Biochemist: The target is a RelE/StbE family addiction module toxin from Veillonella.

Target sequence: MRYTIILTPTAKSDIVNLKLSLKQRFIDTAFIQKELSQIYQKICSLSIFPERYPIVDSKEKYRKLSYKKYLILYKVIGNYIYIFYIRPSRMNILQELQDK

Starting minibinder: MSLWEKKTLKKVKKLKAVAKMLAKDVGDKELGKEFLKQANAILADLDKKVEKAFKKGDEEKALEAVQESAEMIYELFFEWQDKKKAKDIAENQ

Structural biologist: All structures and binding changes here are computed predictions, with no measurement to confirm them.

Biochemist: How does predicted affinity change with the binder mutation Y74→F?

Structural biologist: It falls sharply. In the starting design, our reference, Y74 sits on the binder's third helix and rests against the target's Y40 and C44. Phenylalanine removes only the hydroxyl, yet the mutant has no reliably modelled position on the target. The hydroxyl may matter, though these contacts don't show why.

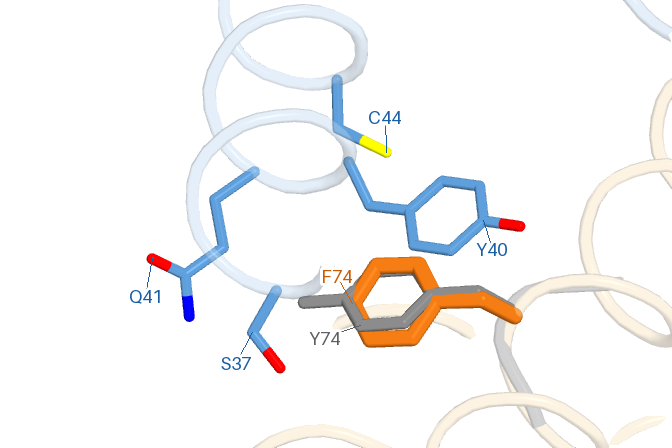
Binder Y74→F overlaid on the reference pose, with the old side chain gray, the new one orange, and target S37, Y40, Q41 and C44 blue. The close-ups each come from a single predicted structure, whose polar contacts are dashed; the description keeps to bonds found in a majority of the models.

Biochemist: True or false: K85→F would boost the binder's affinity for the target.

Structural biologist: False; predicted affinity stays about level, so the reference keeps K85. This lysine, late in the third helix, lies against target I6 and Y80 and hydrogen-bonds to target Y82. Phenylalanine retains the packing but gives up the bond, while other contacts come and go elsewhere. Perhaps the ring suits this largely nonpolar patch well enough to offset the loss.

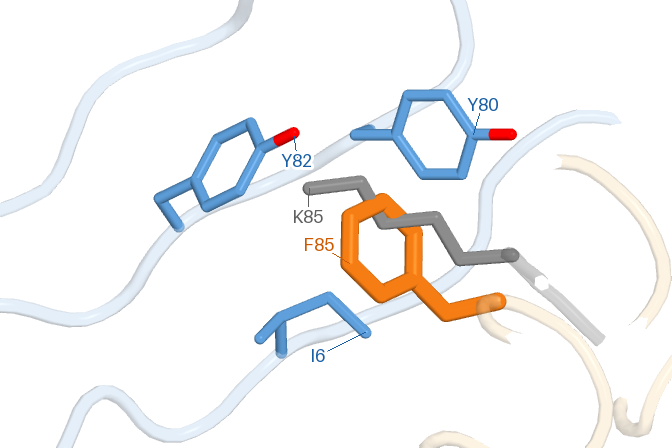
Binder K85→F beside target I6, Y80 and Y82.

Biochemist: Q81→H: keep or toss, binding-wise?

Structural biologist: Toss; predicted binding worsens greatly. Binder Q81, on the same helix, meets T4 and I5 of a target strand and hydrogen-bonds to the backbone of that I5. With histidine, no convincing complex emerges. A likely reading is that glutamine's flexible amide reaches the strand in a way a rigid ring cannot copy.

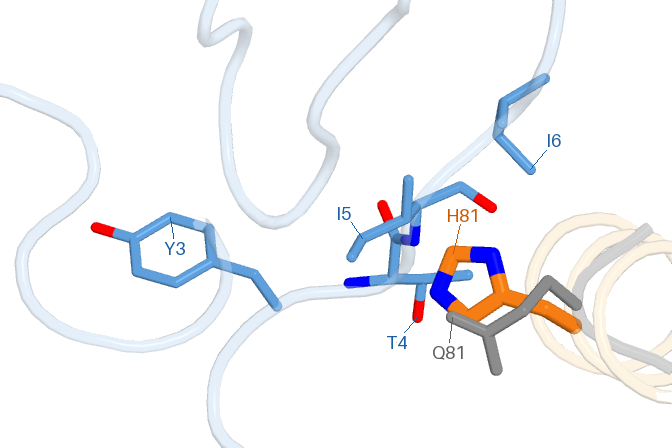
Binder Q81→H superimposed on the reference pose, near target Y3, T4, I5 and I6.

Biochemist: Hypothetically, would D88→H make this binder worse or better at binding?

Structural biologist: Much worse, by prediction, so D88 stays. Near the end of the binder's third helix, it forms a hydrogen bond with target Y80, whereas the histidine mutant cannot be placed with any certainty. A carboxylate is a good acceptor for a tyrosine hydroxyl, and a bulkier, mostly neutral imidazole may be a poor substitute.

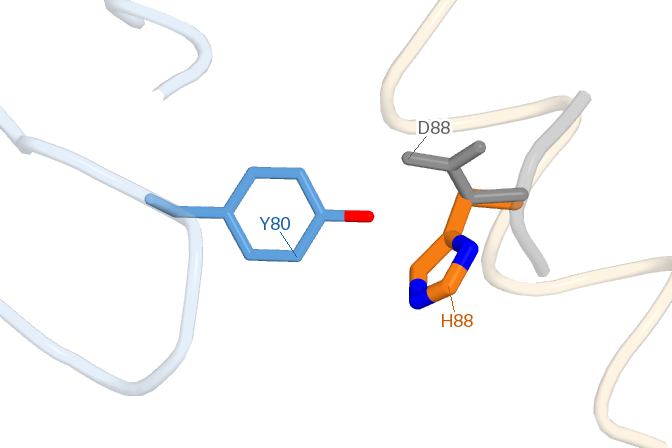
Binder D88→H overlaid on the reference pose, next to target Y80.

Biochemist: Does E71→V leave binding intact?

Structural biologist: Yes, and it is predicted to improve it. Midway along the third helix, binder E71 touches target L36; valine instead sits against target Q33 and S37. Binder Y74 also reaches that S37, although binder Q81 loses its packing and hydrogen bond with target I5. A compact, uncharged side chain probably fits against the target helix more easily than a carboxylate, which is costly to take out of water. This mutant becomes the reference.

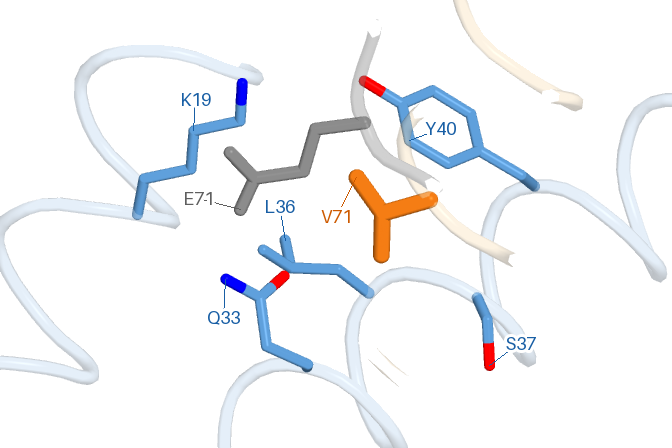
Binder E71→V among target K19, Q33, L36, S37 and Y40.

Biochemist: Describe what E68→L does to predicted affinity, with V71 in place.

Structural biologist: Predicted affinity rises. Binder E68, about a turn before V71, only grazes target Q33. Leucine settles against that glutamine, and its backbone hydrogen-bonds to it. Binder Q81 also regains its packing and bond with target I5, while binder Y74 lets go of target S37. Leucine may cover the glutamine's methylene groups better and help seat the helix. The reference now carries both L68 and V71.

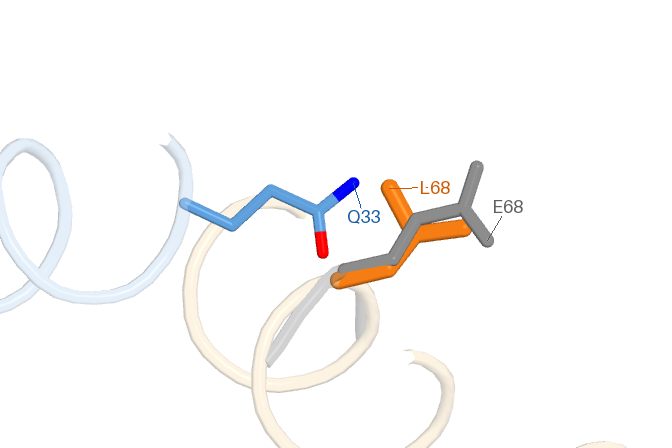
Binder E68→L beside target Q33.

Biochemist: True or false: Y74→H would strengthen binding.

Structural biologist: False; computed affinity drops a long way, and the reference stands. Binder Y74 now lies across Y40, Q41 and C44 of the target helix, but with histidine the binding arrangement is unresolved. The smaller, more polar ring presumably cannot cover that surface as tyrosine does.

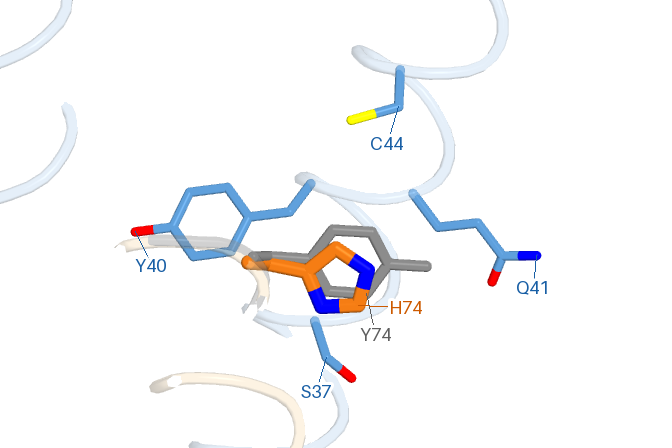
Binder Y74→H superimposed on the reference pose, with target S37, Y40, Q41 and C44.

Biochemist: Would you keep or toss Q81→Y?

Structural biologist: Toss; binding is expected to be far weaker. The reference's glutamine contacts target T4 and I5 and bonds to the strand's backbone, while the tyrosine mutant yields no trustworthy complex. Histidine and tyrosine can both form hydrogen bonds, so I infer that this site favors glutamine's slim shape and the placement of its amide.

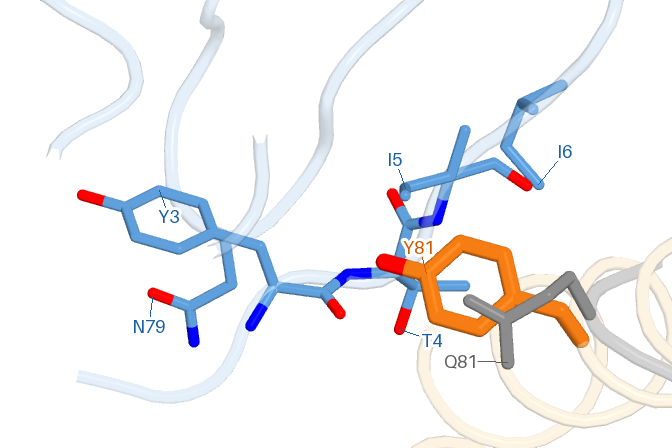
Binder Q81→Y overlaid on the reference pose, near target Y3, T4, I5, I6 and N79.

Biochemist: Suppose the binder has L63→M. Would it bind worse or better?

Structural biologist: Neither, as modelled, so L63 remains. Early in the binder's third helix, leucine touches target A30, and methionine does the same. Alanine offers just a methyl group, which either nonpolar side chain seems able to cover.

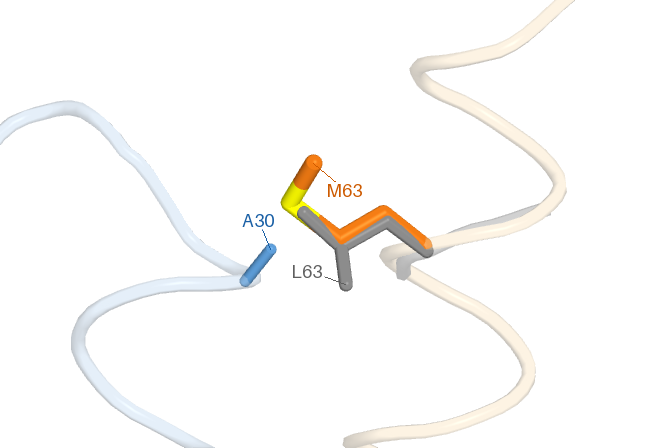
Binder L63→M next to target A30.

Biochemist: Is binding left intact by F78→W?

Structural biologist: No, predicted binding is badly impaired, and the mutation is dropped. Binder F78, on the third helix, nestles among L7 from the target's strand and Y40, I43 and C44 from its helix. The tryptophan mutant finds no dependable fit. Its double ring is probably too large for this hydrophobic pocket.

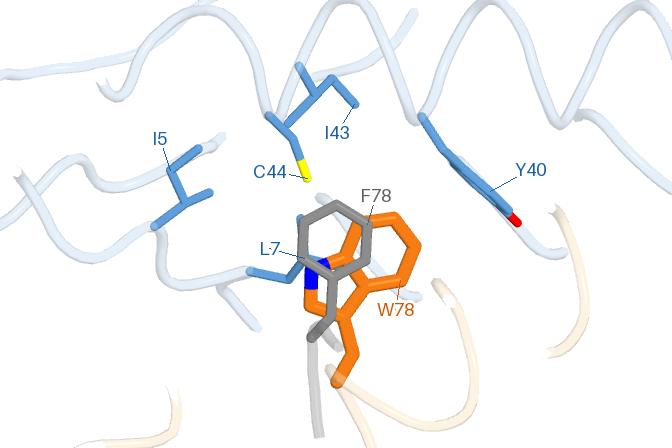
Binder F78→W among target I5, L7, Y40, I43 and C44.

Biochemist: What happens to predicted affinity with F78→Y?

Structural biologist: It falls steeply, so the binder keeps phenylalanine. In place of a ring seated among target L7, Y40, I43 and C44, there is only an uncertain complex. The added hydroxyl may crowd the pocket, or be buried there without a hydrogen-bond partner.

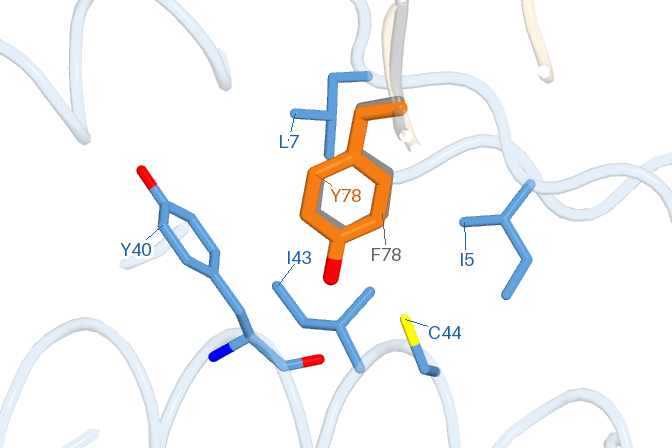
Binder F78→Y superimposed on the reference pose, with target I5, L7, Y40, I43 and C44.

Biochemist: True or false: Y74→E would raise affinity.

Structural biologist: False; predicted affinity goes far down, and Y74 stays. Glutamate removes the ring that spans target Y40, Q41 and C44, and the mutant's placement is too doubtful to read new contacts from. A flexible, charged side chain seems a poor replacement for that broad packing surface.

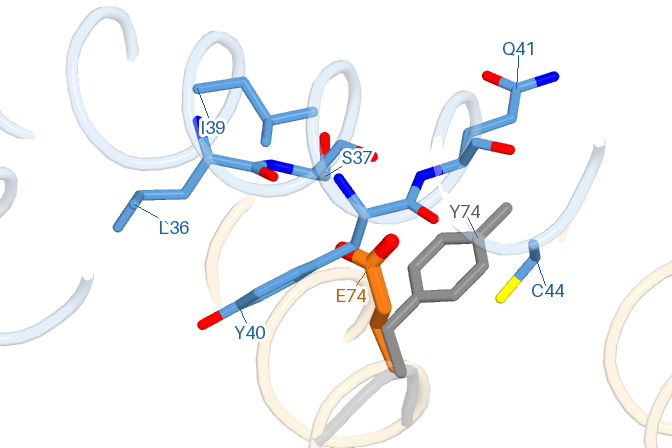
Binder Y74→E overlaid on the reference pose, with target L36, S37, I39, Y40, Q41 and C44.

Biochemist: As far as binding goes, keep or toss Q67→L?

Structural biologist: Toss; modelled binding is much worse. On the third helix, binder Q67 leans on target Q33 and K34. Leucine keeps those and adds target A30, but farther along, binder K84 leaves target T4 and binder K85 loses its hydrogen bond to target Y82. The extra local packing may come at the price of a shifted helix.

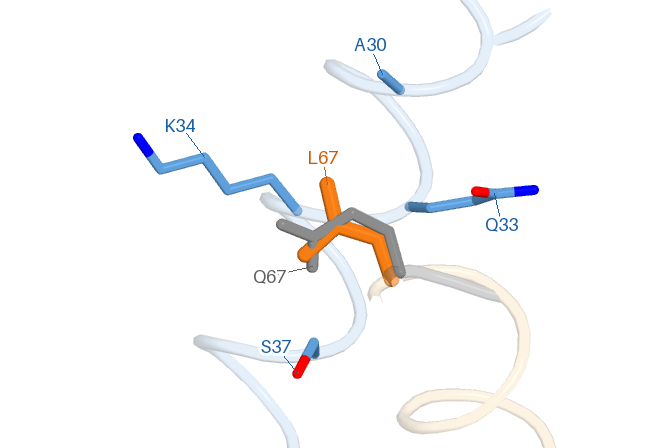
Binder Q67→L beside target A30, Q33, K34 and S37.

Biochemist: Would Y74→F make binding worse or better, now that the binder has L68 and V71?

Structural biologist: Far worse in the prediction, so tyrosine is retained. This time the complex is interpretable, and phenylalanine touches the same target residues, Y40, Q41 and C44. Elsewhere, binder F77 loses target C44, binder F78 loses target I43, and binder Q67 moves from target Q33 to S37. On the binder's first helix, M21 and D25 gain packing against target R2 and T4, respectively. The hydroxyl may help set how the binder sits, even without an evident bonding partner.

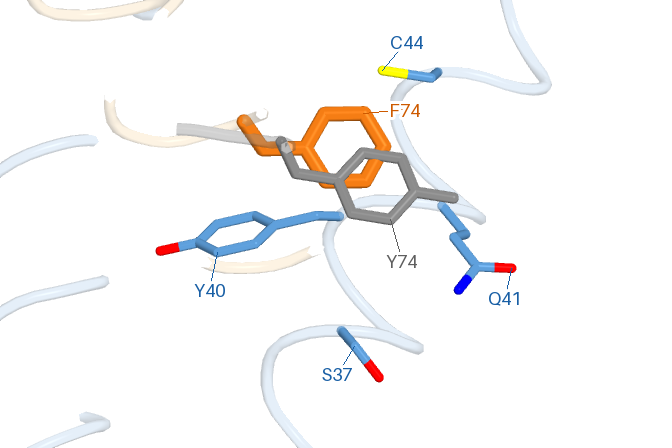
Binder Y74→F with target S37, Y40, Q41 and C44.

Biochemist: Does E64→F preserve binding?

Structural biologist: No, it is predicted to impair it severely, and the reference is unchanged. Binder E64, early in the third helix, rests against target T29; with phenylalanine, no clear bound arrangement appears. A bulky ring may not suit that polar spot, but so modest a contact doesn't explain the size of the effect.

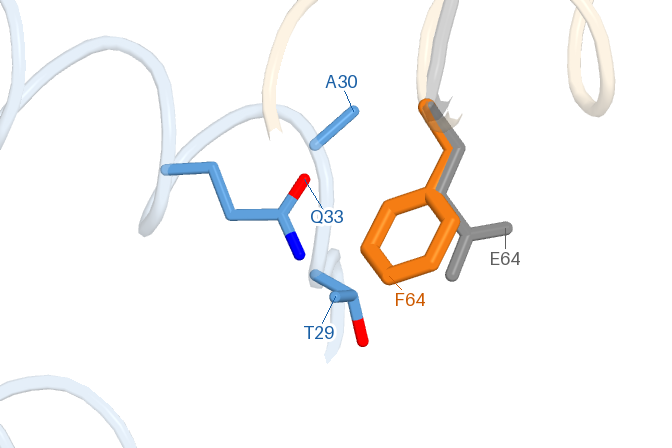
Binder E64→F superimposed on the reference pose, near target T29, A30 and Q33.

Biochemist: Describe the change in predicted affinity from E75→M.

Structural biologist: Predicted affinity falls heavily, so E75 stays. From the middle of the binder's third helix, it forms a salt bridge with target K19 and both touches and hydrogen-bonds to target Y40. The methionine mutant lacks a credible docked position. Methionine has similar reach but no charge and little capacity for hydrogen bonding, which suggests that the carboxylate is what counts.

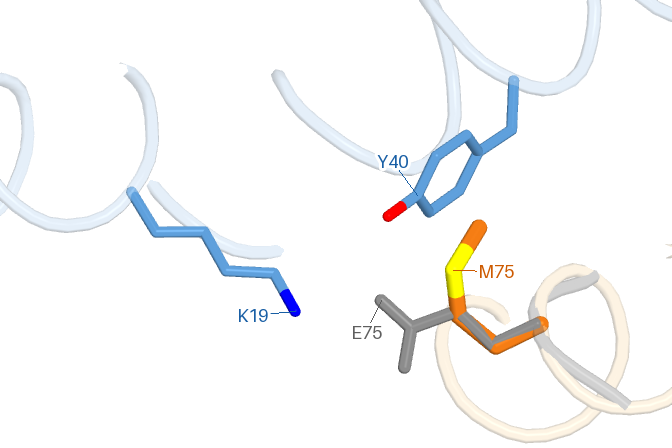
Binder E75→M overlaid on the reference pose, beside target K19 and Y40.

Biochemist: True or false: F78→I would increase affinity.

Structural biologist: False; expected affinity is far lower, and the mutation is set aside. Phenylalanine's contacts with target L7, Y40, I43 and C44 give way to a poorly defined complex. Isoleucine is hydrophobic too, but shorter and branched. Taken with tryptophan and tyrosine, it suggests a pocket that selects for phenylalanine's particular size and shape.

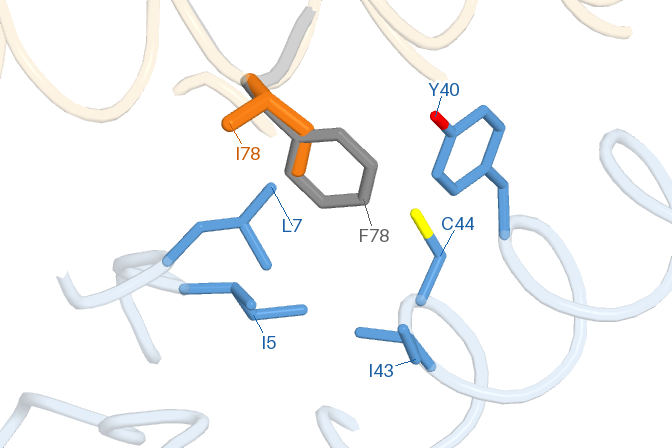
Binder F78→I superimposed on the reference pose, among target I5, L7, Y40, I43 and C44.

Biochemist: K84→S: keep or toss?

Structural biologist: Toss; predicted binding weakens greatly. Late in the third helix, binder K84 lies against target T4, whereas serine makes no consistent contact. Binder E64 gains target A30, but binder Q67, F77 and F78 lose target Q33, C44 and I43, respectively. Lysine's long side chain may brace the helix against the target strand across a gap that serine cannot span.

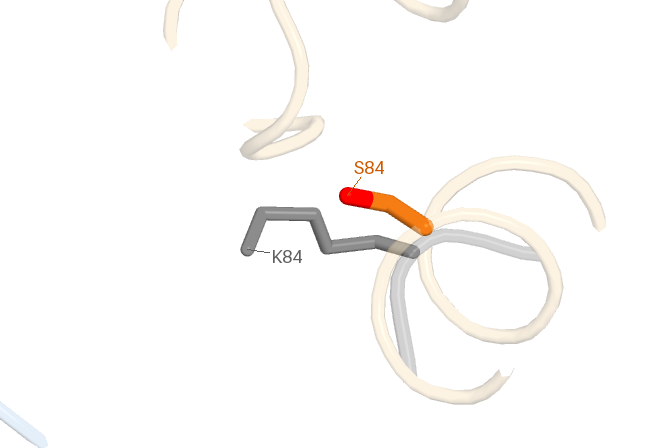
Binder K84→S, with the reference binder overlaid on the mutant's pose.

Biochemist: Which design ranks best overall?

Structural biologist: The one carrying E68→L and E71→V, which is predicted to bind far better than the start and has a confidently modelled interface.

Its sequence: MSLWEKKTLKKVKKLKAVAKMLAKDVGDKELGKEFLKQANAILADLDKKVEKAFKKGDEEKALEAVQLSAVMIYELFFEWQDKKKAKDIAENQ

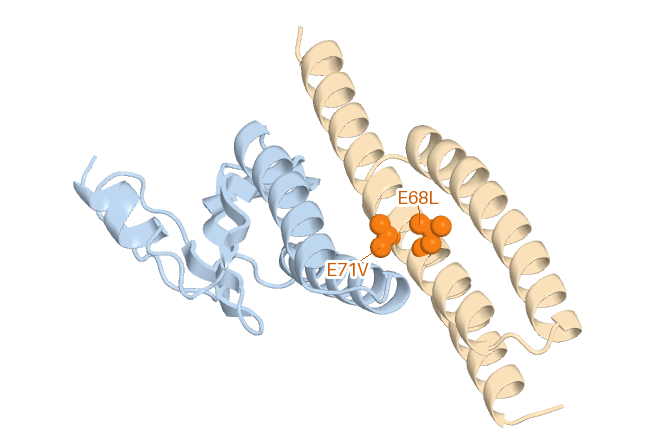
The whole final complex, with the target pale blue, the binder pale orange, and the changed binder side chains, L68 and V71, as orange spheres.

Biochemist: What does this target want from a binder?

Structural biologist: The predictions favor a long helix lying across the target's helix and strands. At its center, they favor binder F78 in the pocket of target L7, Y40, I43 and C44, flanked by binder Y74 and F77. Near target Q33 and S37, they prefer leucine at binder position 68 and valine at 71 to glutamate.

Around that core, they favor matched polar partners: binder E75 with target K19 and Y40, binder Q81 with the backbone of target I5, and binder D88 with target Y80. Binder D25 and D82 also form salt bridges with target R2 and K12, respectively, though no mutant tests them.

In the binder, methionine at 63 and phenylalanine at 85 appear tolerated without benefit. The predictions argue against replacing Y74 or F78 even with close relatives, putting rings at 81 or 88, or shortening K84 to serine. They also discourage adding hydrophobic residues indiscriminately, since binder E64, Q67 and E75 each fare far better than the nonpolar replacement tried.